# Designing a minibinder for RimM

The target is ribosome maturation factor RimM from Clostridia.

Target sequence: MEERISIGKILAPHGVKGEVKVMPLTDFPKRFTKMKSVWVDTHASFLDMESVRFQNEIILIKFAGINTRDEGEALKGSLLQVSRGEVVPLPSGHYYHFQIVGLTVVNQQGEKIGCIKEILETGAHDIYVVKREDSNDLLVPALKQIVREIDLPAGRMVVDLPPGLDE

Starting binder: RHRREGESEEEFVRRRRRYARRAFRAYKYLDIEDLRSILAAAGRAVSSSASKDELLEALLQELERALAAQ

Folding the sequences together gives this model.
Amino acid sequence: MEERISIGKILAPHGVKGEVKVMPLTDFPKRFTKMKSVWVDTHASFLDMESVRFQNEIILIKFAGINTRDEGEALKGSLLQVSRGEVVPLPSGHYYHFQIVGLTVVNQQGEKIGCIKEILETGAHDIYVVKREDSNDLLVPALKQIVREIDLPAGRMVVDLPPGLDE
Amino acid sequence: RHRREGESEEEFVRRRRRYARRAFRAYKYLDIEDLRSILAAAGRAVSSSASKDELLEALLQELERALAAQ
Repeated sequence: MEERISIGKILAPHGVKGEVKVMPLTDFPKRFTKMKSVWVDTHASFLDMESVRFQNEIILIKFAGINTRDEGEALKGSLLQVSRGEVVPLPSGHYYHFQIVGLTVVNQQGEKIGCIKEILETGAHDIYVVKREDSNDLLVPALKQIVREIDLPAGRMVVDLPPGLDE
Repeated sequence: RHRREGESEEEFVRRRRRYARRAFRAYKYLDIEDLRSILAAAGRAVSSSASKDELLEALLQELERALAAQ
């Protein structure tokens, strides 16, 4: 089964006619205006979006069949999802977090170091949290001096570890 | 957005500061020009005559601030 990626979260009803406030979980929130429907996880189905409008950093969505404030309230907390094949491609050298989490991290000799379990954002660059079998998590800055290659088809990331980092 | 279920704000900040200090080890092995580039990308002004130790101190402060502010 194809995994789904969350692109929004329903926060609260908006008004009395069934609109809901949606927090975007994607860097491309305008994609909602190009979509007919979206998977709603708590509803376990696709819901058609009759209208999509933007208010500051919040998306206002009117779903077909959701016509009252109480109906909108019932959707609070739901994740709005797409399949991985539906995400917007990023420019070369840029990756979604879901593309990076789970990659096998190897050194330049091809020896396995661990697997990426989490990504920390600093605003300027990411830091990858690498789970290791017999050691504490390794924190790898996503810098070209350290991360030498990302091979998504092979499911691996090649790093050049500074001396002493693995202590 | 990475706050764990049941984790207080204080616990979250403490955990993220521990991560910053662990990650800091990787930066110690970068040369001065790399450190300046990272700090410049973060918007952090540093003296052109700053030593490597001064750059590393500024970097740790920036990592702690950035990771705790999430």

Every structure and outcome here is a computed prediction, and none has been checked by experiment.

## 1. Y19M

Q: If the Y19M variant were built, would it bind better than the starting binder?

A: Most likely yes, according to the predictions. Methionine, in the binder's first helix, covers the same target residues as tyrosine, L120 and L139. A flexible, nonpolar chain may settle against these leucines more easily than a rigid ring. Binder R22 loses its packing on target L139, and binder R25 its hydrogen bond to the target's G164 backbone. Even so, this design becomes the incumbent, the best so far.

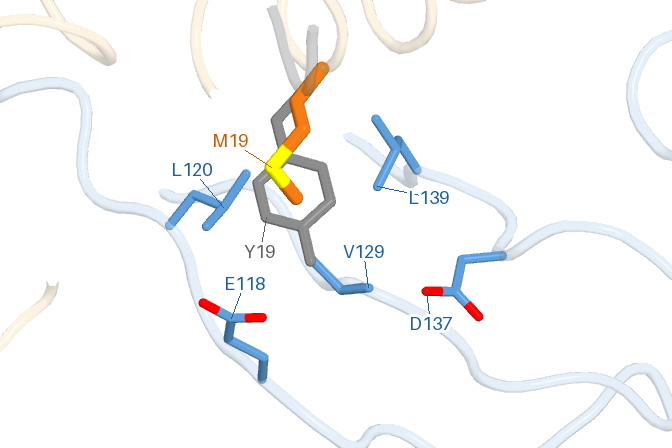
Y19M near target L120 and L139, with the old side chain gray, the new one orange and target residues blue. Each close-up shows one of several predicted models, with close polar atoms joined by dashes; the text follows the consensus of the predictions, so the two can differ.

## 2. Y29M and L30T

Q: Hypothetically, would Y29M with L30T loosen or tighten the binder's hold on the target?

A: They are predicted to loosen it. Binder Y29 rests on target P162, which methionine only grazes. In the adjoining loop, threonine trades leucine's packing on target Q145 for a hydrogen bond. Meanwhile, binder D34 loses Q145 and binder I38 loses target L143. New contacts from binder R22 and A41 apparently cannot compensate. Neither replacement is kept, and their separate effects are unknown.

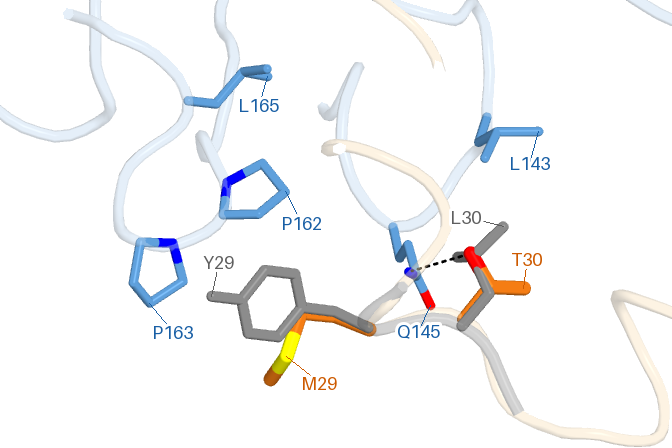
Y29M and L30T near target Q145 and P162.

## 3. R22I and A42F

Q: Do R22I and A42F together affect binding?

A: They seem to: predicted binding improves. In the first helix, isoleucine gives up arginine's hydrogen bond to the target's D137 backbone and packs on target L139. In the second, alanine hardly reaches target A124, whereas phenylalanine lies against the target loop at T122, A124 and H125. Both add nonpolar contact, so either or both could be responsible. The pair joins M19 in the new incumbent.

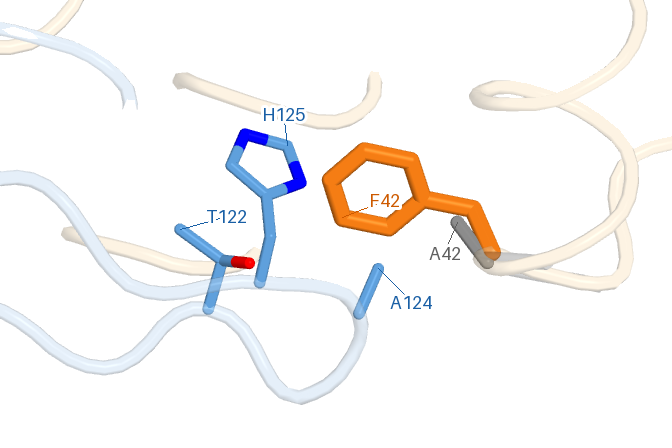
A42F beside target T122, A124 and H125.

## 4. R25Q

Q: Does R25Q improve binding?

A: No, it is predicted to be roughly neutral. Both side chains lean from the first helix onto target L165, suggesting that their shared nonpolar stem matters more than charge. The incumbent keeps R25.

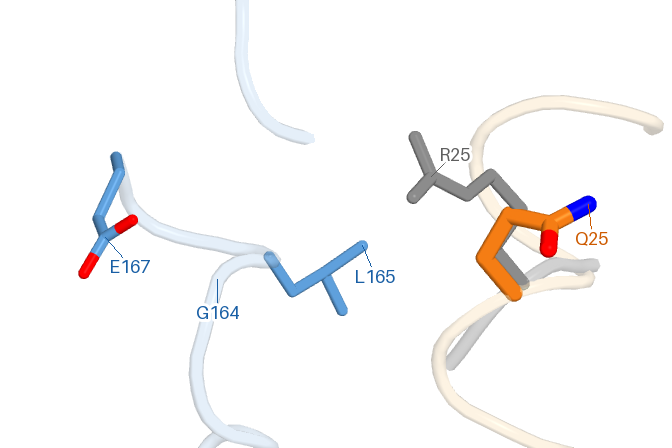
R25Q near target G164, L165 and E167.

## 5. A26F

Q: Supposing the A26F variant were made, would it beat the incumbent?

A: Probably not; the predictions put them even. Alanine, in the first helix, touches target P141. Phenylalanine extends into a hydrophobic patch that also includes target L138, L139, V140, I146, L161, P162 and L165. The contacts do not explain why this brings no gain, and A26 stays.

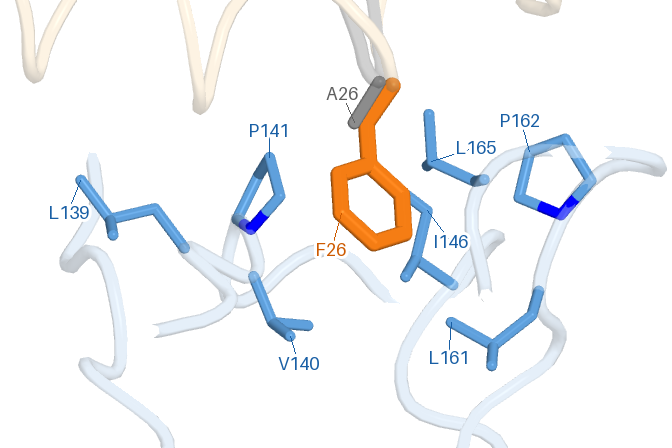
A26F among target L139, P141, I146, L161 and L165.

## 6. M19L and A26F

Q: Hypothetically, would M19L with A26F help or hurt binding?

A: It is predicted to hurt, so the incumbent stays. Leucine retains methionine's contacts with target L120 and L139. Phenylalanine again spreads beyond target P141, though it misses L165, and binder Y27 loses target L143. Since A26F alone is neutral, suspicion falls on M19L, at least in this pairing. Branched leucine, like tyrosine, may adapt to the surface less well than methionine.

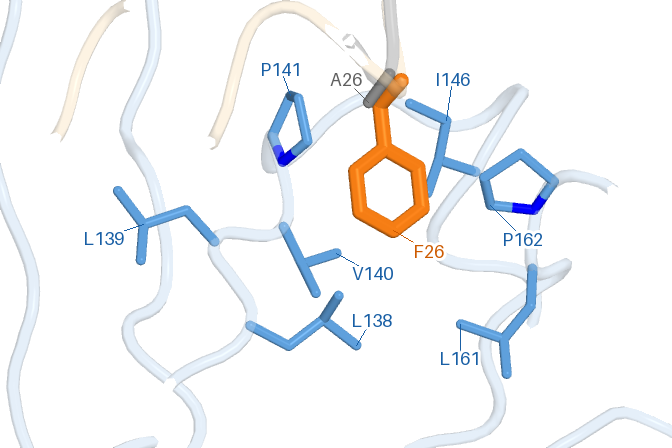
A26F near target L138, P141, I146 and L161.

## 7. Y29H

Q: Does Y29H make a difference to binding?

A: It doesn't appear to in the model. Histidine still packs on target P162 but lacks tyrosine's hydrogen bond to the target's P163 backbone. That bond looks dispensable, and a ring against the proline may be enough. The incumbent retains Y29.

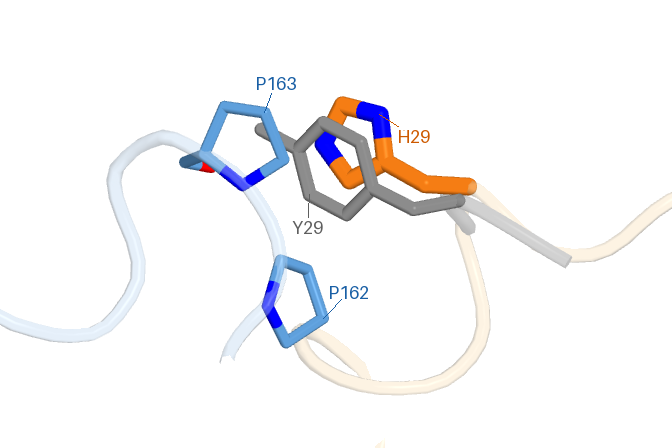
Y29H beside target P162 and P163.

## 8. S37D

Q: Does S37D strengthen binding?

A: No, predicted binding is about the same. Neither serine nor aspartate makes lasting contact with the target from this spot in the second helix, so the added charge probably has little to act on. The replacement is dropped.

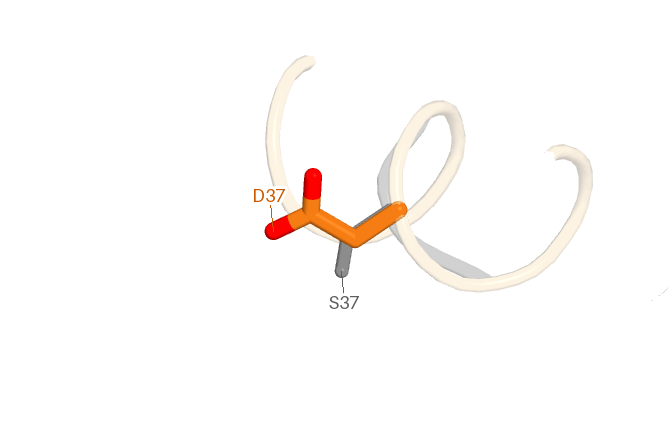
S37D, with no target residue close enough to draw.

## 9. A26F and Y29H

Q: Would a binder carrying both A26F and Y29H outdo the incumbent?

A: Probably not; they are expected to tie. Phenylalanine again reaches past target P141 into the hydrophobic patch, while histidine holds target P162 without the bond to P163. Each is neutral alone, and combining them reveals no hidden benefit. Neither is adopted.

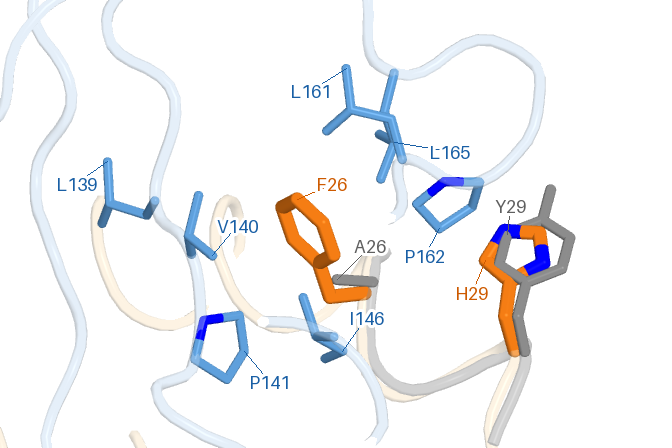
A26F and Y29H near target P141, I146, P162 and L165.

## 10. L30N and D34A

Q: Would L30N with D34A give a weaker binder or a stronger one?

A: A much weaker one, by prediction, and the variant has no reliable placement on the target. In the incumbent, binder L30 and D34 both pack against target Q145, and D34 hydrogen-bonds to it. Asparagine removes leucine's nonpolar surface, and alanine's side chain cannot form the bond. Losing this grip is a plausible cause, though the replacements cannot be judged separately. Both are discarded.

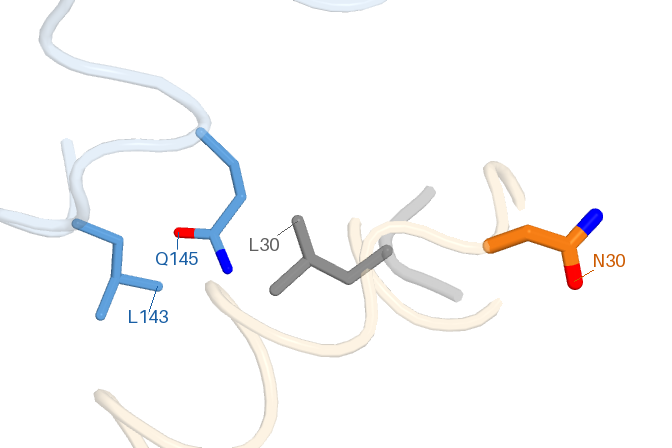
L30N laid onto the incumbent's pose, near target L143 and Q145.

## 11. A23V

Q: Does A23V affect binding?

A: Not noticeably, the model suggests. Valine keeps alanine's first-helix contacts with target I127 and L139 and adds P141. Binder R25 gains packing on target G164 and a salt bridge to E167, and binder L63 reaches target T122. However, binder A26 and Y27 lose P141, and binder F42 loses target H125. The gains and losses may cancel, and A23 stays.

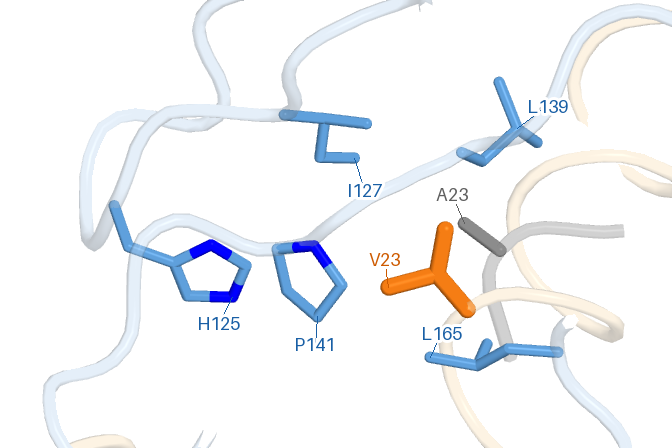
A23V near target I127, L139 and P141.

## 12. E9D and A26F

Q: Does pairing E9D with A26F improve binding?

A: No, the predicted effect is roughly neutral. Binder position 9, in the first helix, has no stable target contact with either acidic side chain. Phenylalanine occupies its usual patch around target P141, and binder Y29 picks up target L165. Again the extra contact earns nothing, and the incumbent stands.

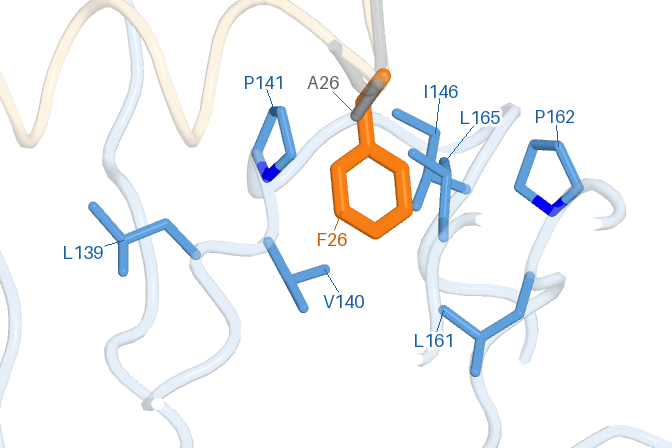
A26F among target L139, P141, L161 and L165.

## 13. A41Y and L67H

Q: If built, would the A41Y and L67H variant beat the incumbent?

A: Probably not; it is predicted to fall far short, with no dependable bound arrangement. Binder A41, in the second helix, just brushes target A124, while binder L67, in the third, packs on target L120. Tyrosine might crowd the target loop, or polar histidine might be a poor partner for leucine. Either could be the cause, and neither is kept.

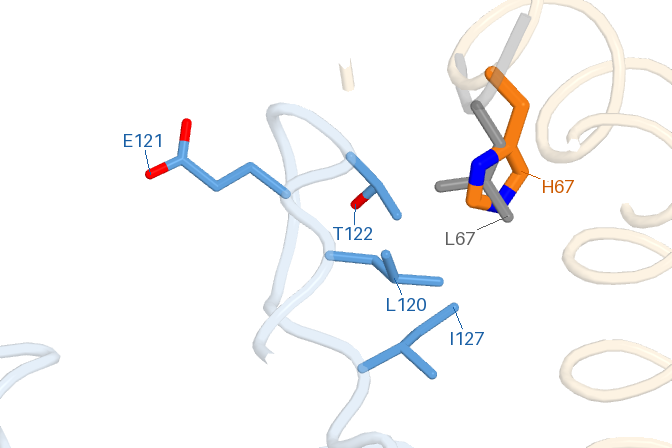
L67H laid onto the incumbent's pose, near target L120, E121 and T122.

## 14. A26F and Y27N

Q: Hypothetically, would A26F with Y27N bind better or worse?

A: Far worse, says the prediction, which finds no convincing pose. A26F is tolerated alone, making Y27N the likely cause. From the first helix, binder Y27 hydrogen-bonds to target H125 and packs against H125, P141 and L143. Asparagine can form hydrogen bonds but lacks the reach and broad face of the ring. The incumbent stays.

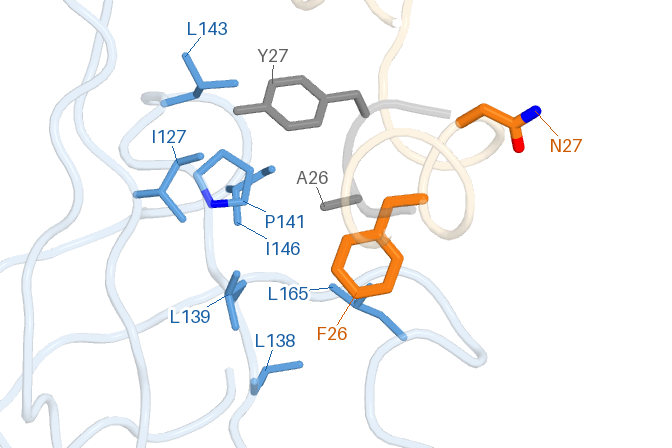
A26F and Y27N laid onto the incumbent's pose, near target L139, P141 and L143.

## 15. R16L

Q: Does R16L change binding?

A: It seems to: predicted binding weakens sharply. Arginine, in the first helix, only skims target E118 and L120, and leucine makes no consistent contact. So small a change in contacts does not explain the drop. Arginine might attract E118 from a distance or support the binder's fold, but that is conjecture. R16 is retained.

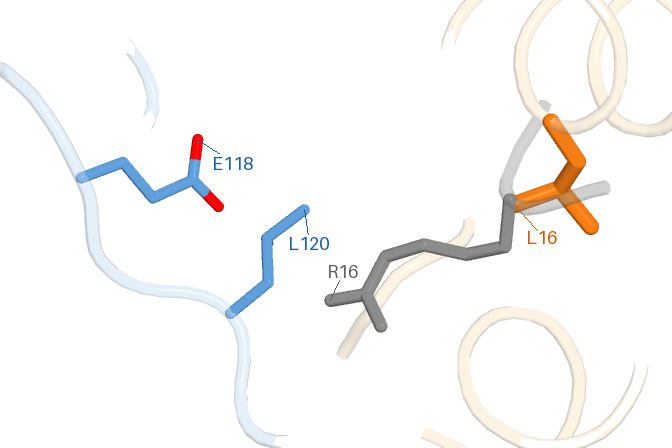
R16L near target E118 and L120.

## 16. A41E and A66Y

Q: Do A41E and A66Y improve binding?

A: No, they make predicted binding much worse and leave the binder's placement uncertain. In the incumbent, binder A41 sits at the edge of target A124, and binder A66, in the third helix, packs on target T122. Larger side chains may not fit beside this loop, and glutamate also brings a charge. The cause cannot be pinned on either one, and both alanines stay.

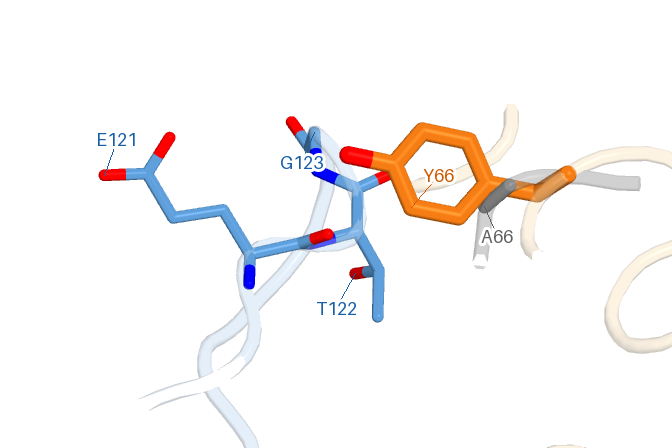
A66Y laid onto the incumbent's pose, near target E121, T122 and G123.

## 17. Y27V and A41W

Q: Assuming the Y27V and A41W variant were made, would it outperform the incumbent?

A: Probably not; it is predicted to fall well short, without a trustworthy pose. Valine cannot supply tyrosine's hydrogen bond to target H125 and is probably too short to span H125, P141 and L143. Tryptophan adds bulk near target A124. Both positions feature in earlier large losses, so either could be responsible. The incumbent stays.

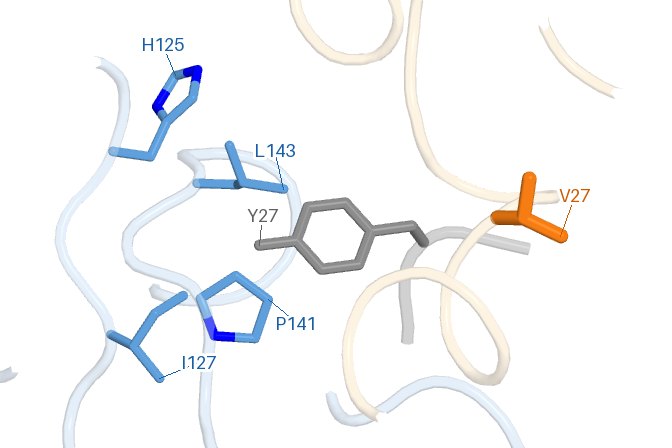
Y27V near target H125, P141 and L143.

## What RimM wants from a binder

The best design is design 3, which carries Y19M, R22I and A42F and is predicted to bind better than the starting binder.

Final binder: RHRREGESEEEFVRRRRRMARIAFRAYKYLDIEDLRSILAAFGRAVSSSASKDELLEALLQELERALAAQ

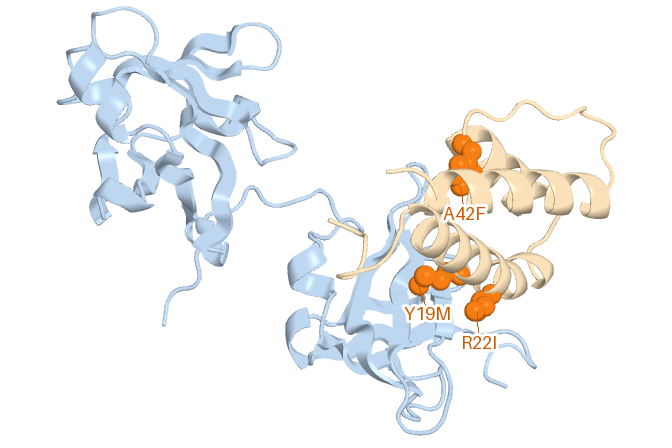
The final complex, with the target pale blue, the binder pale orange and side chains that differ from the start as orange spheres.

The predictions favor nonpolar coverage of the target's strand residues L120, I127 and L139, supplied by binder M19, I22, A23 and L67. At binder position 19, flexible methionine appears preferable to tyrosine or leucine. Binder F42 covers the target loop from T122 to H125, though its benefit is seen only together with I22.

Around this hydrophobic surface, the predictions favor keeping binder Y27, with its ring and its hydrogen bond to target H125, and binder L30 and D34 on target Q145, with binder I38 on neighboring L143. They also favor keeping binder R16, despite its sparse contacts.

Binder positions 23, 25, 26, 29 and 37 tolerate the single replacements tried, with no predicted gain even when contact grows. The changes to avoid are shrinking Y27, stripping the contacts to Q145 and, more tentatively, enlarging binder A41 or A66 or making L67 polar. Those warnings rest on paired replacements, and the ones about A41, A66 and L67 are especially hard to separate.